Side-chain changes in an antibody Fv designed against a DUF3343 protein

The target is a DUF3343 domain-containing protein from Oceanirhabdus, possibly just one domain of it: MINEVEYIVILASNNYASLLYKKLLGRKCKITFISAPRSIARSCKKAIKFYKRDLNIVKQEIKNNKLKSKGIYKIEIKNKKINYVLVG

The starting Fv, with heavy (HC) and light (LC) chains each numbered sequentially: VH: QVQLQESGPGLVKPSETLSLTCTVSGGSISSDDYFWTWIRQSPGKGLEWIGHILDRSIPNYNPSLKSRLTISIDTSKTQFSLKLSSVTAADTAIYYCVRTDLRTNFRIWGQGTMVTVSS VL: DIQMTQSPSSLSASVGDRVTITCQASQDIDDDLNWYQQKPGKAPKLLIYDADELQTGVPSRFSGSGSGTDFTFTISSLQPEDIATYFCQHGNFFSSAFGGGTKVEIK

In silico complex, binder last:
Amino acid sequence: MINEVEYIVILASNNYASLLYKKLLGRKCKITFISAPRSIARSCKKAIKFYKRDLNIVKQEIKNNKLKSKGIYKIEIKNKKINYVLVG
Amino acid sequence: QVQLQESGPGLVKPSETLSLTCTVSGGSISSDDYFWTWIRQSPGKGLEWIGHILDRSIPNYNPSLKSRLTISIDTSKTQFSLKLSSVTAADTAIYYCVRTDLRTNFRIWGQGTMVTVSS
Amino acid sequence: DIQMTQSPSSLSASVGDRVTITCQASQDIDDDLNWYQQKPGKAPKLLIYDADELQTGVPSRFSGSGSGTDFTFTISSLQPEDIATYFCQHGNFFSSAFGGGTKVEIK
Repeated sequence: MINEVEYIVILASNNYASLLYKKLLGRKCKITFISAPRSIARSCKKAIKFYKRDLNIVKQEIKNNKLKSKGIYKIEIKNKKINYVLVG
Repeated sequence: QVQLQESGPGLVKPSETLSLTCTVSGGSISSDDYFWTWIRQSPGKGLEWIGHILDRSIPNYNPSLKSRLTISIDTSKTQFSLKLSSVTAADTAIYYCVRTDLRTNFRIWGQGTMVTVSS
Repeated sequence: DIQMTQSPSSLSASVGDRVTITCQASQDIDDDLNWYQQKPGKAPKLLIYDADELQTGVPSRFSGSGSGTDFTFTISSLQPEDIATYFCQHGNFFSSAFGGGTKVEIK
């Protein structure tokens, strides 16, 4: 089973997250709408989980739609723990 | 000056299917950053979210109605539709369609249409 | 499945009074909470979004606060035109739920 590297993006508002989600569906990205992990967001903000293959598309849609991002994080599993590494 | 107008039969018999259409005028239903919602209001339950859909995405339904509910968008007719099967008197309500602009948060409501479920 | 418990169901106050309405969510909804005003015979009107953000064109006497599960809506100085039913609403891309409403009347 090949596990592709997963990322999350946290948007400044639920509306920005919903708008980005719609744009990424139109680009045929495989995405999941989730609550942001508490370790990287102090409030329960909404986030979008996606695969590495779509990272550039995600960055493009954020830029093109002038969305406010609170960060893009790579999801890593190390020593049975989930780490979130800020990458953009 | 975008306007939403609900239309459909005002009287529906028990056990039949309620079918409503929201027609959008003065704007497009498909290419913009909107999501489309059905909401109803009854004396017994107040305001109740029925469900919503972004264009061509999978609809999200109120779990209490999900087994009887279909929501769809027809971009060629600029229409947003609701079908609710096997209706009872509990489905008697004013039905609203609502457009939300995700960039501005501005909401446009239809005028509402009264639907009565009665013999 | 998120449920909203709104209180009180009705209240009566004098012009100029401070009015407070509360909503409690059945689980943490962050700041994804809106407040609506509905006058008889009319569709609801959005006043407050994201718990504390005032919608364009809404008078500044209306305000909201809270996050997580506990939310408060305030009219700082009640006016005659504020007679209405007020609703809280949790809504996101995947689901929505309304509180039961609070009918506000003038004494």

All structures here are predicted, and every verdict on binding is computed from their interfaces rather than measured.

The first variant is LC Asp32Ser, in CDR-L1, where the aspartate hydrogen-bonds to target Asn14. It ranks about level with the starting design, which remains the incumbent, the best design so far. Serine keeps the hydrogen bond, so the charge seems dispensable. The pose shifts: HC Asp32 gains a salt bridge to target Lys22 and HC Phe35 meets target Ser18, while HC Tyr34 loses its backbone hydrogen bond to Lys22.

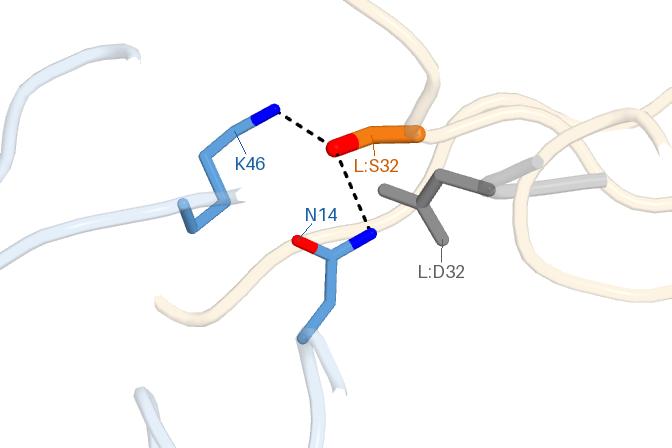
LC Asp32Ser beside target Asn14 and Lys46, with the old side chain gray, the new one orange and target residues blue. Throughout, dashed lines are the polar contacts of just the one model drawn; a bond that most other predictions lack is treated as absent in the text.

LC Phe94Tyr alters a CDR-L3 ring that lies against target Tyr21 and Phe33. The predicted effect is negative, and the change is dropped. The complex cannot be placed reliably, so the new contacts are unknown. Perhaps this version of the interface has no easy way to accommodate a hydroxyl against the aromatic patch.

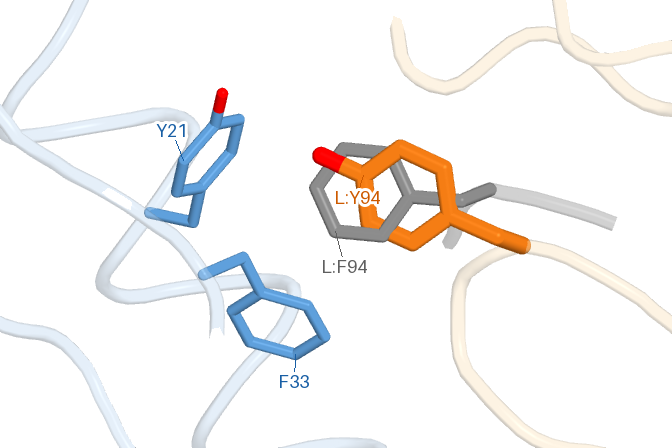
LC Phe94Tyr with target Tyr21 and Phe33.

HC Asp33Leu/Tyr34Gln changes neighbors in CDR-H1. The aspartate forms a salt bridge with target Lys23, and the tyrosine has the backbone hydrogen bond to target Lys22. This variant ranks far worse and yields no trustworthy pose. Removing an acid beside two lysines is a plausible cost, but it cannot be separated from the loss of the ring.

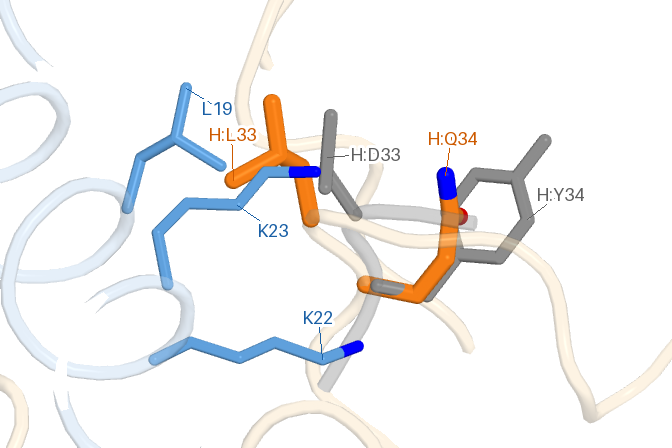
HC Asp33Leu/Tyr34Gln laid onto the earlier design's pose, near target Leu19, Lys22 and Lys23.

In CDR-L1, LC Asp28Val/Asp30Leu replaces one aspartate that grazes target Cys44 and another that rests on target Lys45. The pair is predicted to impair binding severely, and the docking becomes uncertain. This part of the target carries both Lys45 and Lys46, so hydrophobic side chains are probably poor substitutes for carboxylates, though the individual contributions are unresolved.

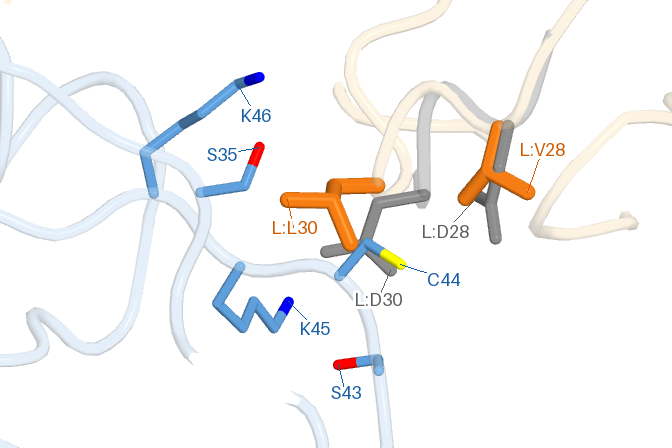
LC Asp28Val/Asp30Leu superposed on the earlier design's pose, with target Ser35, Ser43, Cys44, Lys45 and Lys46.

HC Arg103Gln/LC Asp31Lys involves both chains. The CDR-H3 arginine leans on target Leu19, and the CDR-L1 aspartate is salt-bridged to target Lys45. The variant ranks worse, with no dependable structure. Charge reversal opposite a lysine is the obvious suspect, although the glutamine may contribute too.

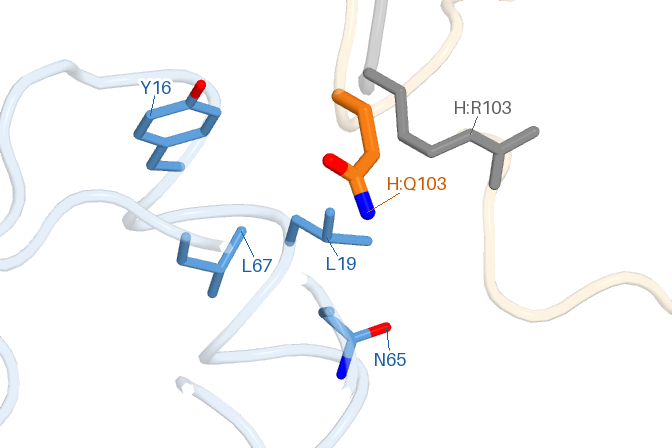
HC Arg103Gln laid onto the earlier design's pose, among target Tyr16, Leu19, Asn65 and Leu67.

LC Asn92Asp/Phe94Leu lies within CDR-L3, where the asparagine has no consistent contact and the phenylalanine sits on target Tyr21 and Phe33. It is computed to be unfavorable, and the pose is unresolved. Leucine may cover the aromatic patch less well than a flat ring, or the new charge may disturb the loop.

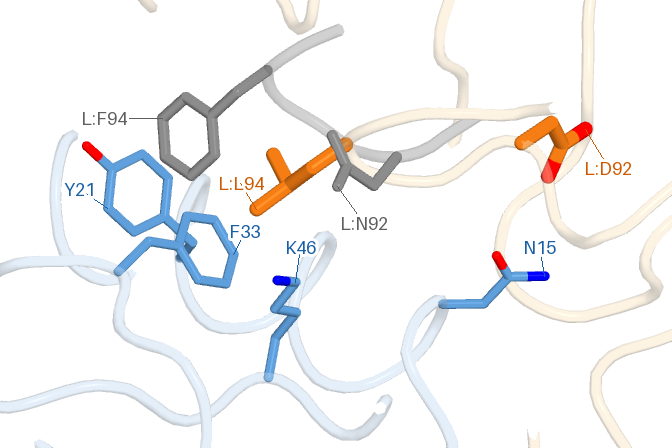
LC Asn92Asp/Phe94Leu with target Asn15, Tyr21, Phe33 and Lys46.

HC Asp32Gly/LC Asp32Ser combines the earlier serine, at the position bonded to target Asn14, with removal of a CDR-H1 side chain that only brushes target Lys22. The variant ranks better and becomes the incumbent, so both changes carry forward. The serine still bonds to Asn14, and the glycine remains marginal to Lys22. The Fv resettles, and HC Leu102 gains a backbone hydrogen bond to target Asn15, while HC Asp33 gives up its salt bridge to Lys23 and HC Tyr34 its bond to Lys22. Since serine alone was neutral, the glycine appears to make the difference, by itself or with the serine, perhaps by letting its loop relax.

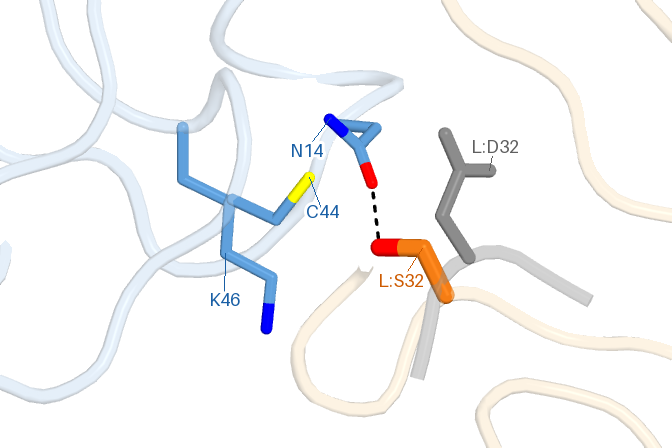
LC Asp32Ser with target Asn14, Cys44 and Lys46.

Next is HC Ser57Gly/LC Gly91Leu. The CDR-H2 serine has no regular partner on the target, and the CDR-L3 glycine just reaches target Asn14. The predicted effect is positive, and both changes join the incumbent. The new glycine only skims target Lys22, and the leucine makes no lasting contact. The gains appear at LC Asp30, which now hydrogen-bonds to target Ser35 and packs against Lys45 and Lys46. That suggests an indirect effect on how the loops sit, which cannot be assigned to either change alone.

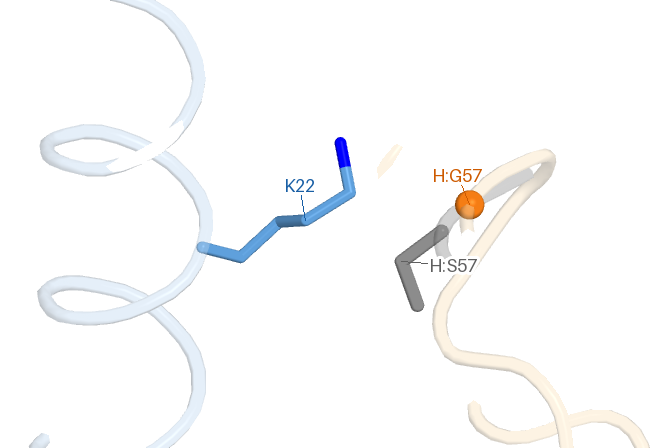
HC Ser57Gly near target Lys22.

LC Asp28Asn neutralizes a CDR-L1 side chain that, in the incumbent, lightly touches target Arg38. It is predicted to improve binding and is kept. The asparagine has only a glancing contact with target Ser35, but elsewhere HC Leu54 now packs against target Leu19, and LC Phe93 against target Leu25. The local contacts do not explain the gain. One possibility is that shedding a peripheral charge from a very acidic loop lets the Fv seat better.

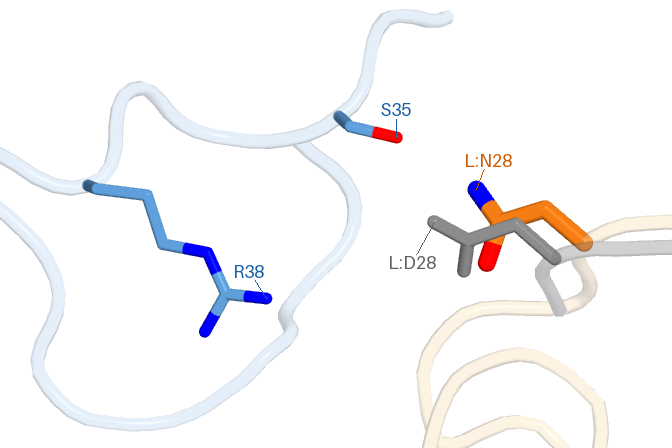
LC Asp28Asn with target Ser35 and Arg38.

LC Phe94Tyr returns on this new background, where the phenylalanine still lies on target Tyr21 and Phe33. This time the ranking is essentially unchanged, and the incumbent stays. Tyrosine retains that packing and hydrogen-bonds to Tyr21, while LC Phe93 also reaches Phe33. The new bond may merely repay the cost of taking the hydroxyl out of water. The same change was unfavorable in the starting design, so tolerance evidently depends on the surrounding interface.

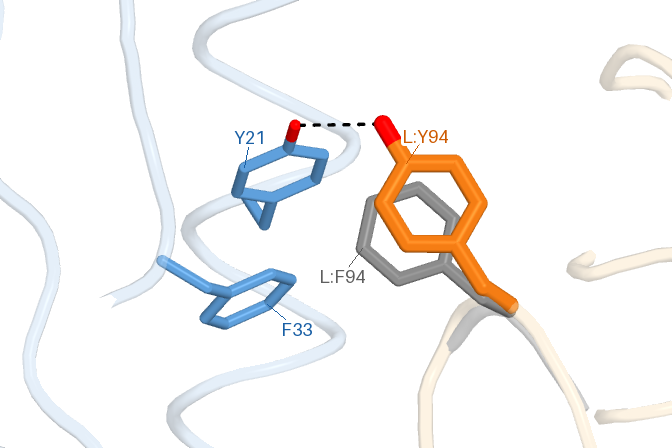
LC Phe94Tyr on the newer background, against target Tyr21 and Phe33.

HC Arg107Glu/LC Glu53Lys reverses a charge in CDR-H3 and another in CDR-L2, and neither original residue touches the target consistently. The variant ranks much worse and has no reliable pose. Direct contacts offer no explanation. These charges may help organize the loops, or the new lysine may be unwelcome near a basic target.

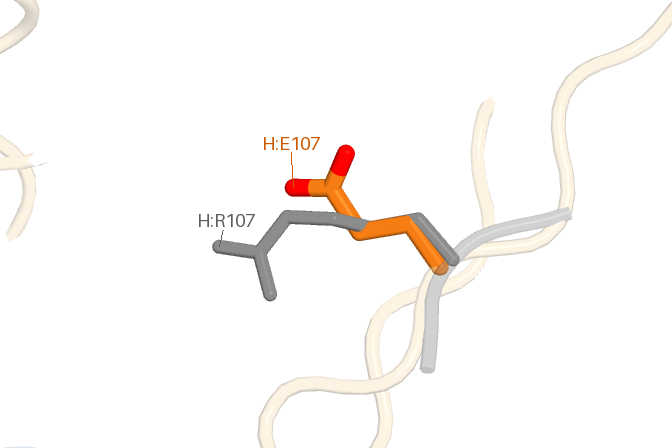
HC Arg107Glu laid onto the earlier design's pose, with no target residue close enough to draw.

LC Asp31Glu lengthens a CDR-L1 side chain by one methylene. In the incumbent, the aspartate hydrogen-bonds to target Asn14, pairs backbone to backbone with Cys44, packs against Cys44 and Lys45, and forms a salt bridge with Lys45. The change is computed to be unfavorable. Glutamate preserves the Cys44 contacts and the salt bridge, but bonds to target Ser43 instead of Asn14 and no longer packs against Lys45. LC Asp50 also loses its salt bridge to Lys45, and LC Phe93 its backbone hydrogen bond to target Ser18. The charge is the same, so the extra reach probably upsets a closely fitted network.

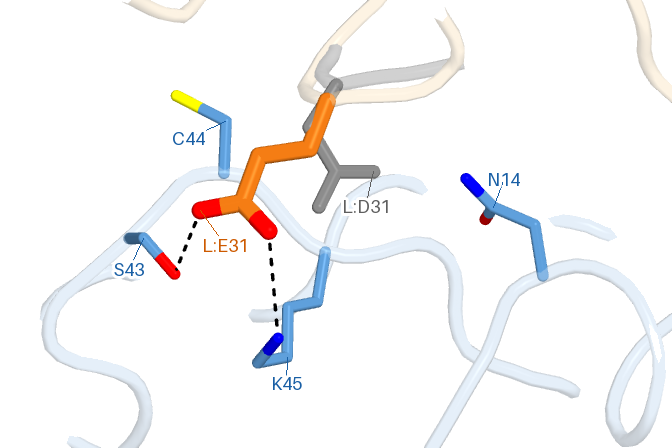
LC Asp31Glu among target Asn14, Ser43, Cys44 and Lys45.

LC Asp30Ile/Asp50Glu changes the acids on either side of that network. Asp30 hydrogen-bonds to target Ser35, packs against Cys44 and Lys46, and is salt-bridged to Lys46. Asp50, in CDR-L2, rests on target Asn14, bonds to both its side chain and backbone, and ion-pairs with Lys45. The predicted effect is strongly negative. Isoleucine packs against Ser35, Cys44 and Lys46 but can offer them no polar partner. Glutamate contacts target Ser13 and Asn14, keeping the backbone bond but losing the side-chain bond and the salt bridge. LC Asp31 loses its backbone pairing with Cys44 and its packing on Lys45, and LC Phe93 its bond to Ser18. Packing apparently cannot replace this polar network, though the two changes cannot be weighed separately.

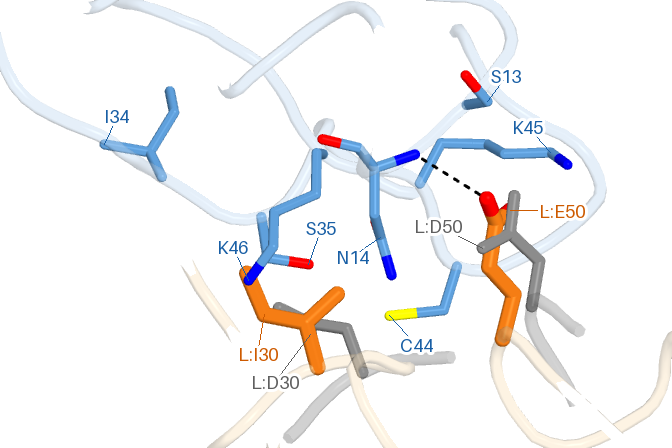
LC Asp30Ile/Asp50Glu with target Ser13, Asn14, Ser35, Cys44, Lys45 and Lys46.

LC Asp30Gln puts an amide in place of the carboxylate that engages target Ser35 and Lys46 beside Cys44. It ranks worse than the incumbent. Glutamine hydrogen-bonds to both Ser35 and Lys46 and preserves the packing, yet the salt bridge is gone, as is the bond from LC Phe93 to target Ser18. This single change suggests that the position needs the charge, the short reach of aspartate, or both, consistent with the leucine and isoleucine variants.

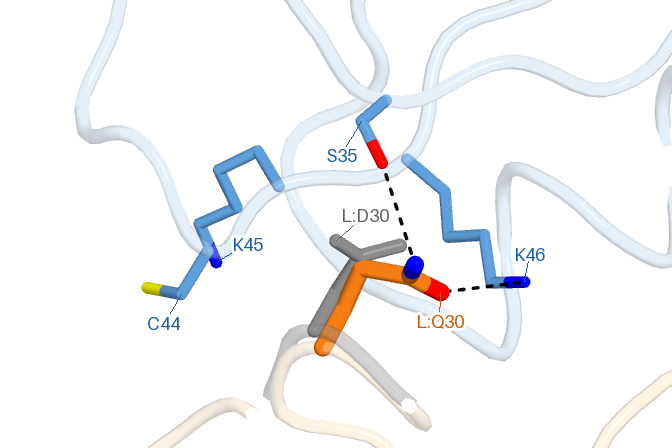
LC Asp30Gln beside target Ser35, Cys44, Lys45 and Lys46.

LC Asp50Gly/Phe93Leu removes the acid bridging target Asn14 and Lys45, and shrinks a CDR-L3 ring. That phenylalanine lies along the target helix over Ser18, Tyr21, Lys22 and Leu25, with a backbone hydrogen bond to Ser18. The combination is predicted to impair binding greatly, and no convincing complex emerges. Glycine cannot supply the carboxylate's bonds, and leucine probably covers less of the helix. Either could account for the drop.

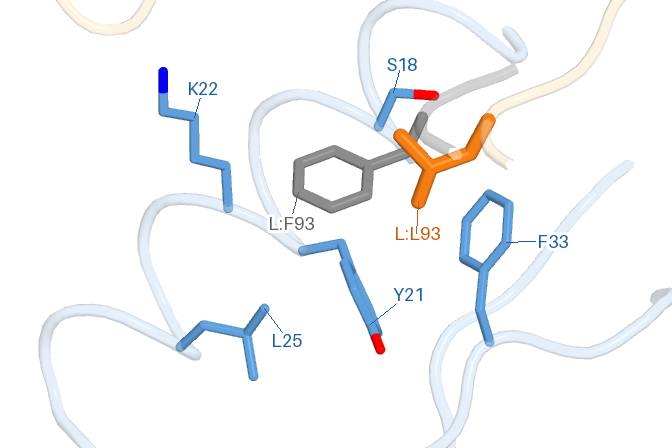
LC Phe93Leu with target Ser18, Tyr21, Lys22, Leu25 and Phe33.

HC Arg103Lys exchanges basic side chains in CDR-H3, where the arginine now hydrogen-bonds to the backbone of target Asn65. The predicted effect is negligible, and the change is not adopted. Lysine keeps that bond and packs against target Tyr16 and Leu19, while LC Phe93 picks up contact with target Phe33. A long side chain ending in a hydrogen-bond donor seems sufficient here.

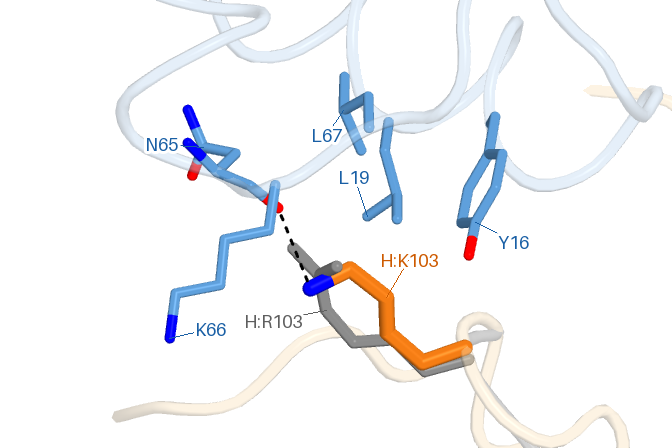
HC Arg103Lys among target Tyr16, Leu19, Asn65, Lys66 and Leu67.

The best design overall is the incumbent established by LC Asp28Asn, carrying HC Asp32Gly/Ser57Gly and LC Asp28Asn/Asp32Ser/Gly91Leu. It ranks far better than the start, and its interface is predicted with confidence.

Its sequence: VH: QVQLQESGPGLVKPSETLSLTCTVSGGSISSGDYFWTWIRQSPGKGLEWIGHILDRGIPNYNPSLKSRLTISIDTSKTQFSLKLSSVTAADTAIYYCVRTDLRTNFRIWGQGTMVTVSS VL: DIQMTQSPSSLSASVGDRVTITCQASQNIDDSLNWYQQKPGKAPKLLIYDADELQTGVPSRFSGSGSGTDFTFTISSLQPEDIATYFCQHLNFFSSAFGGGTKVEIK

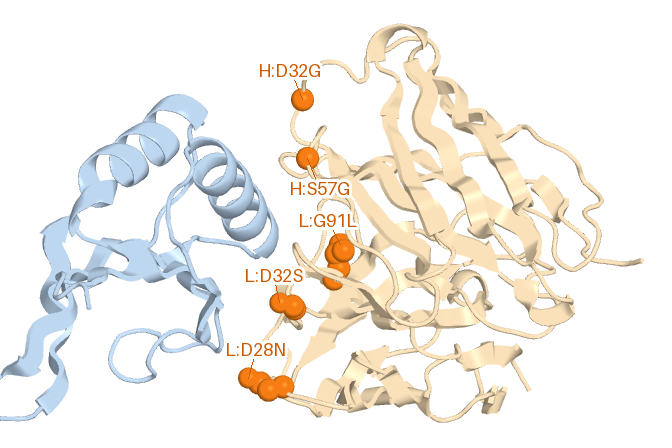
The whole final complex, with the target pale blue, the binder pale orange and side chains that differ from the start as orange spheres.

Against this target, the predictions favor short acidic side chains facing the two adjacent lysines. LC Asp30 serves target Ser35 and Lys46, while LC Asp31 and Asp50 share target Lys45 and Asn14. At LC 32, a small polar residue is enough to bond to Asn14. They also favor aromatic rings at LC 93 and 94, covering target Tyr21, Leu25 and Phe33, with tyrosine at 94 tolerated only in the improved background.

In the modelled complex, the heavy chain lays Leu54 and Leu102 against target Leu19, pairs Asp55 with target Lys22, and hydrogen-bonds to target Asn15 through Asn105 and the Leu102 backbone, though none of these binder positions was varied. Either arginine or lysine at HC 103 reaches the target Asn65 backbone.

The predictions argue against lengthening, neutralizing or reversing the central LC aspartates, or making them hydrophobic. They also urge caution over trading the CDR-L3 rings for leucine and reversing charges outside the contact surface, although those changes were seen only in pairs. The computed gains come from variants that alter the margins and leave the central acids and rings in place.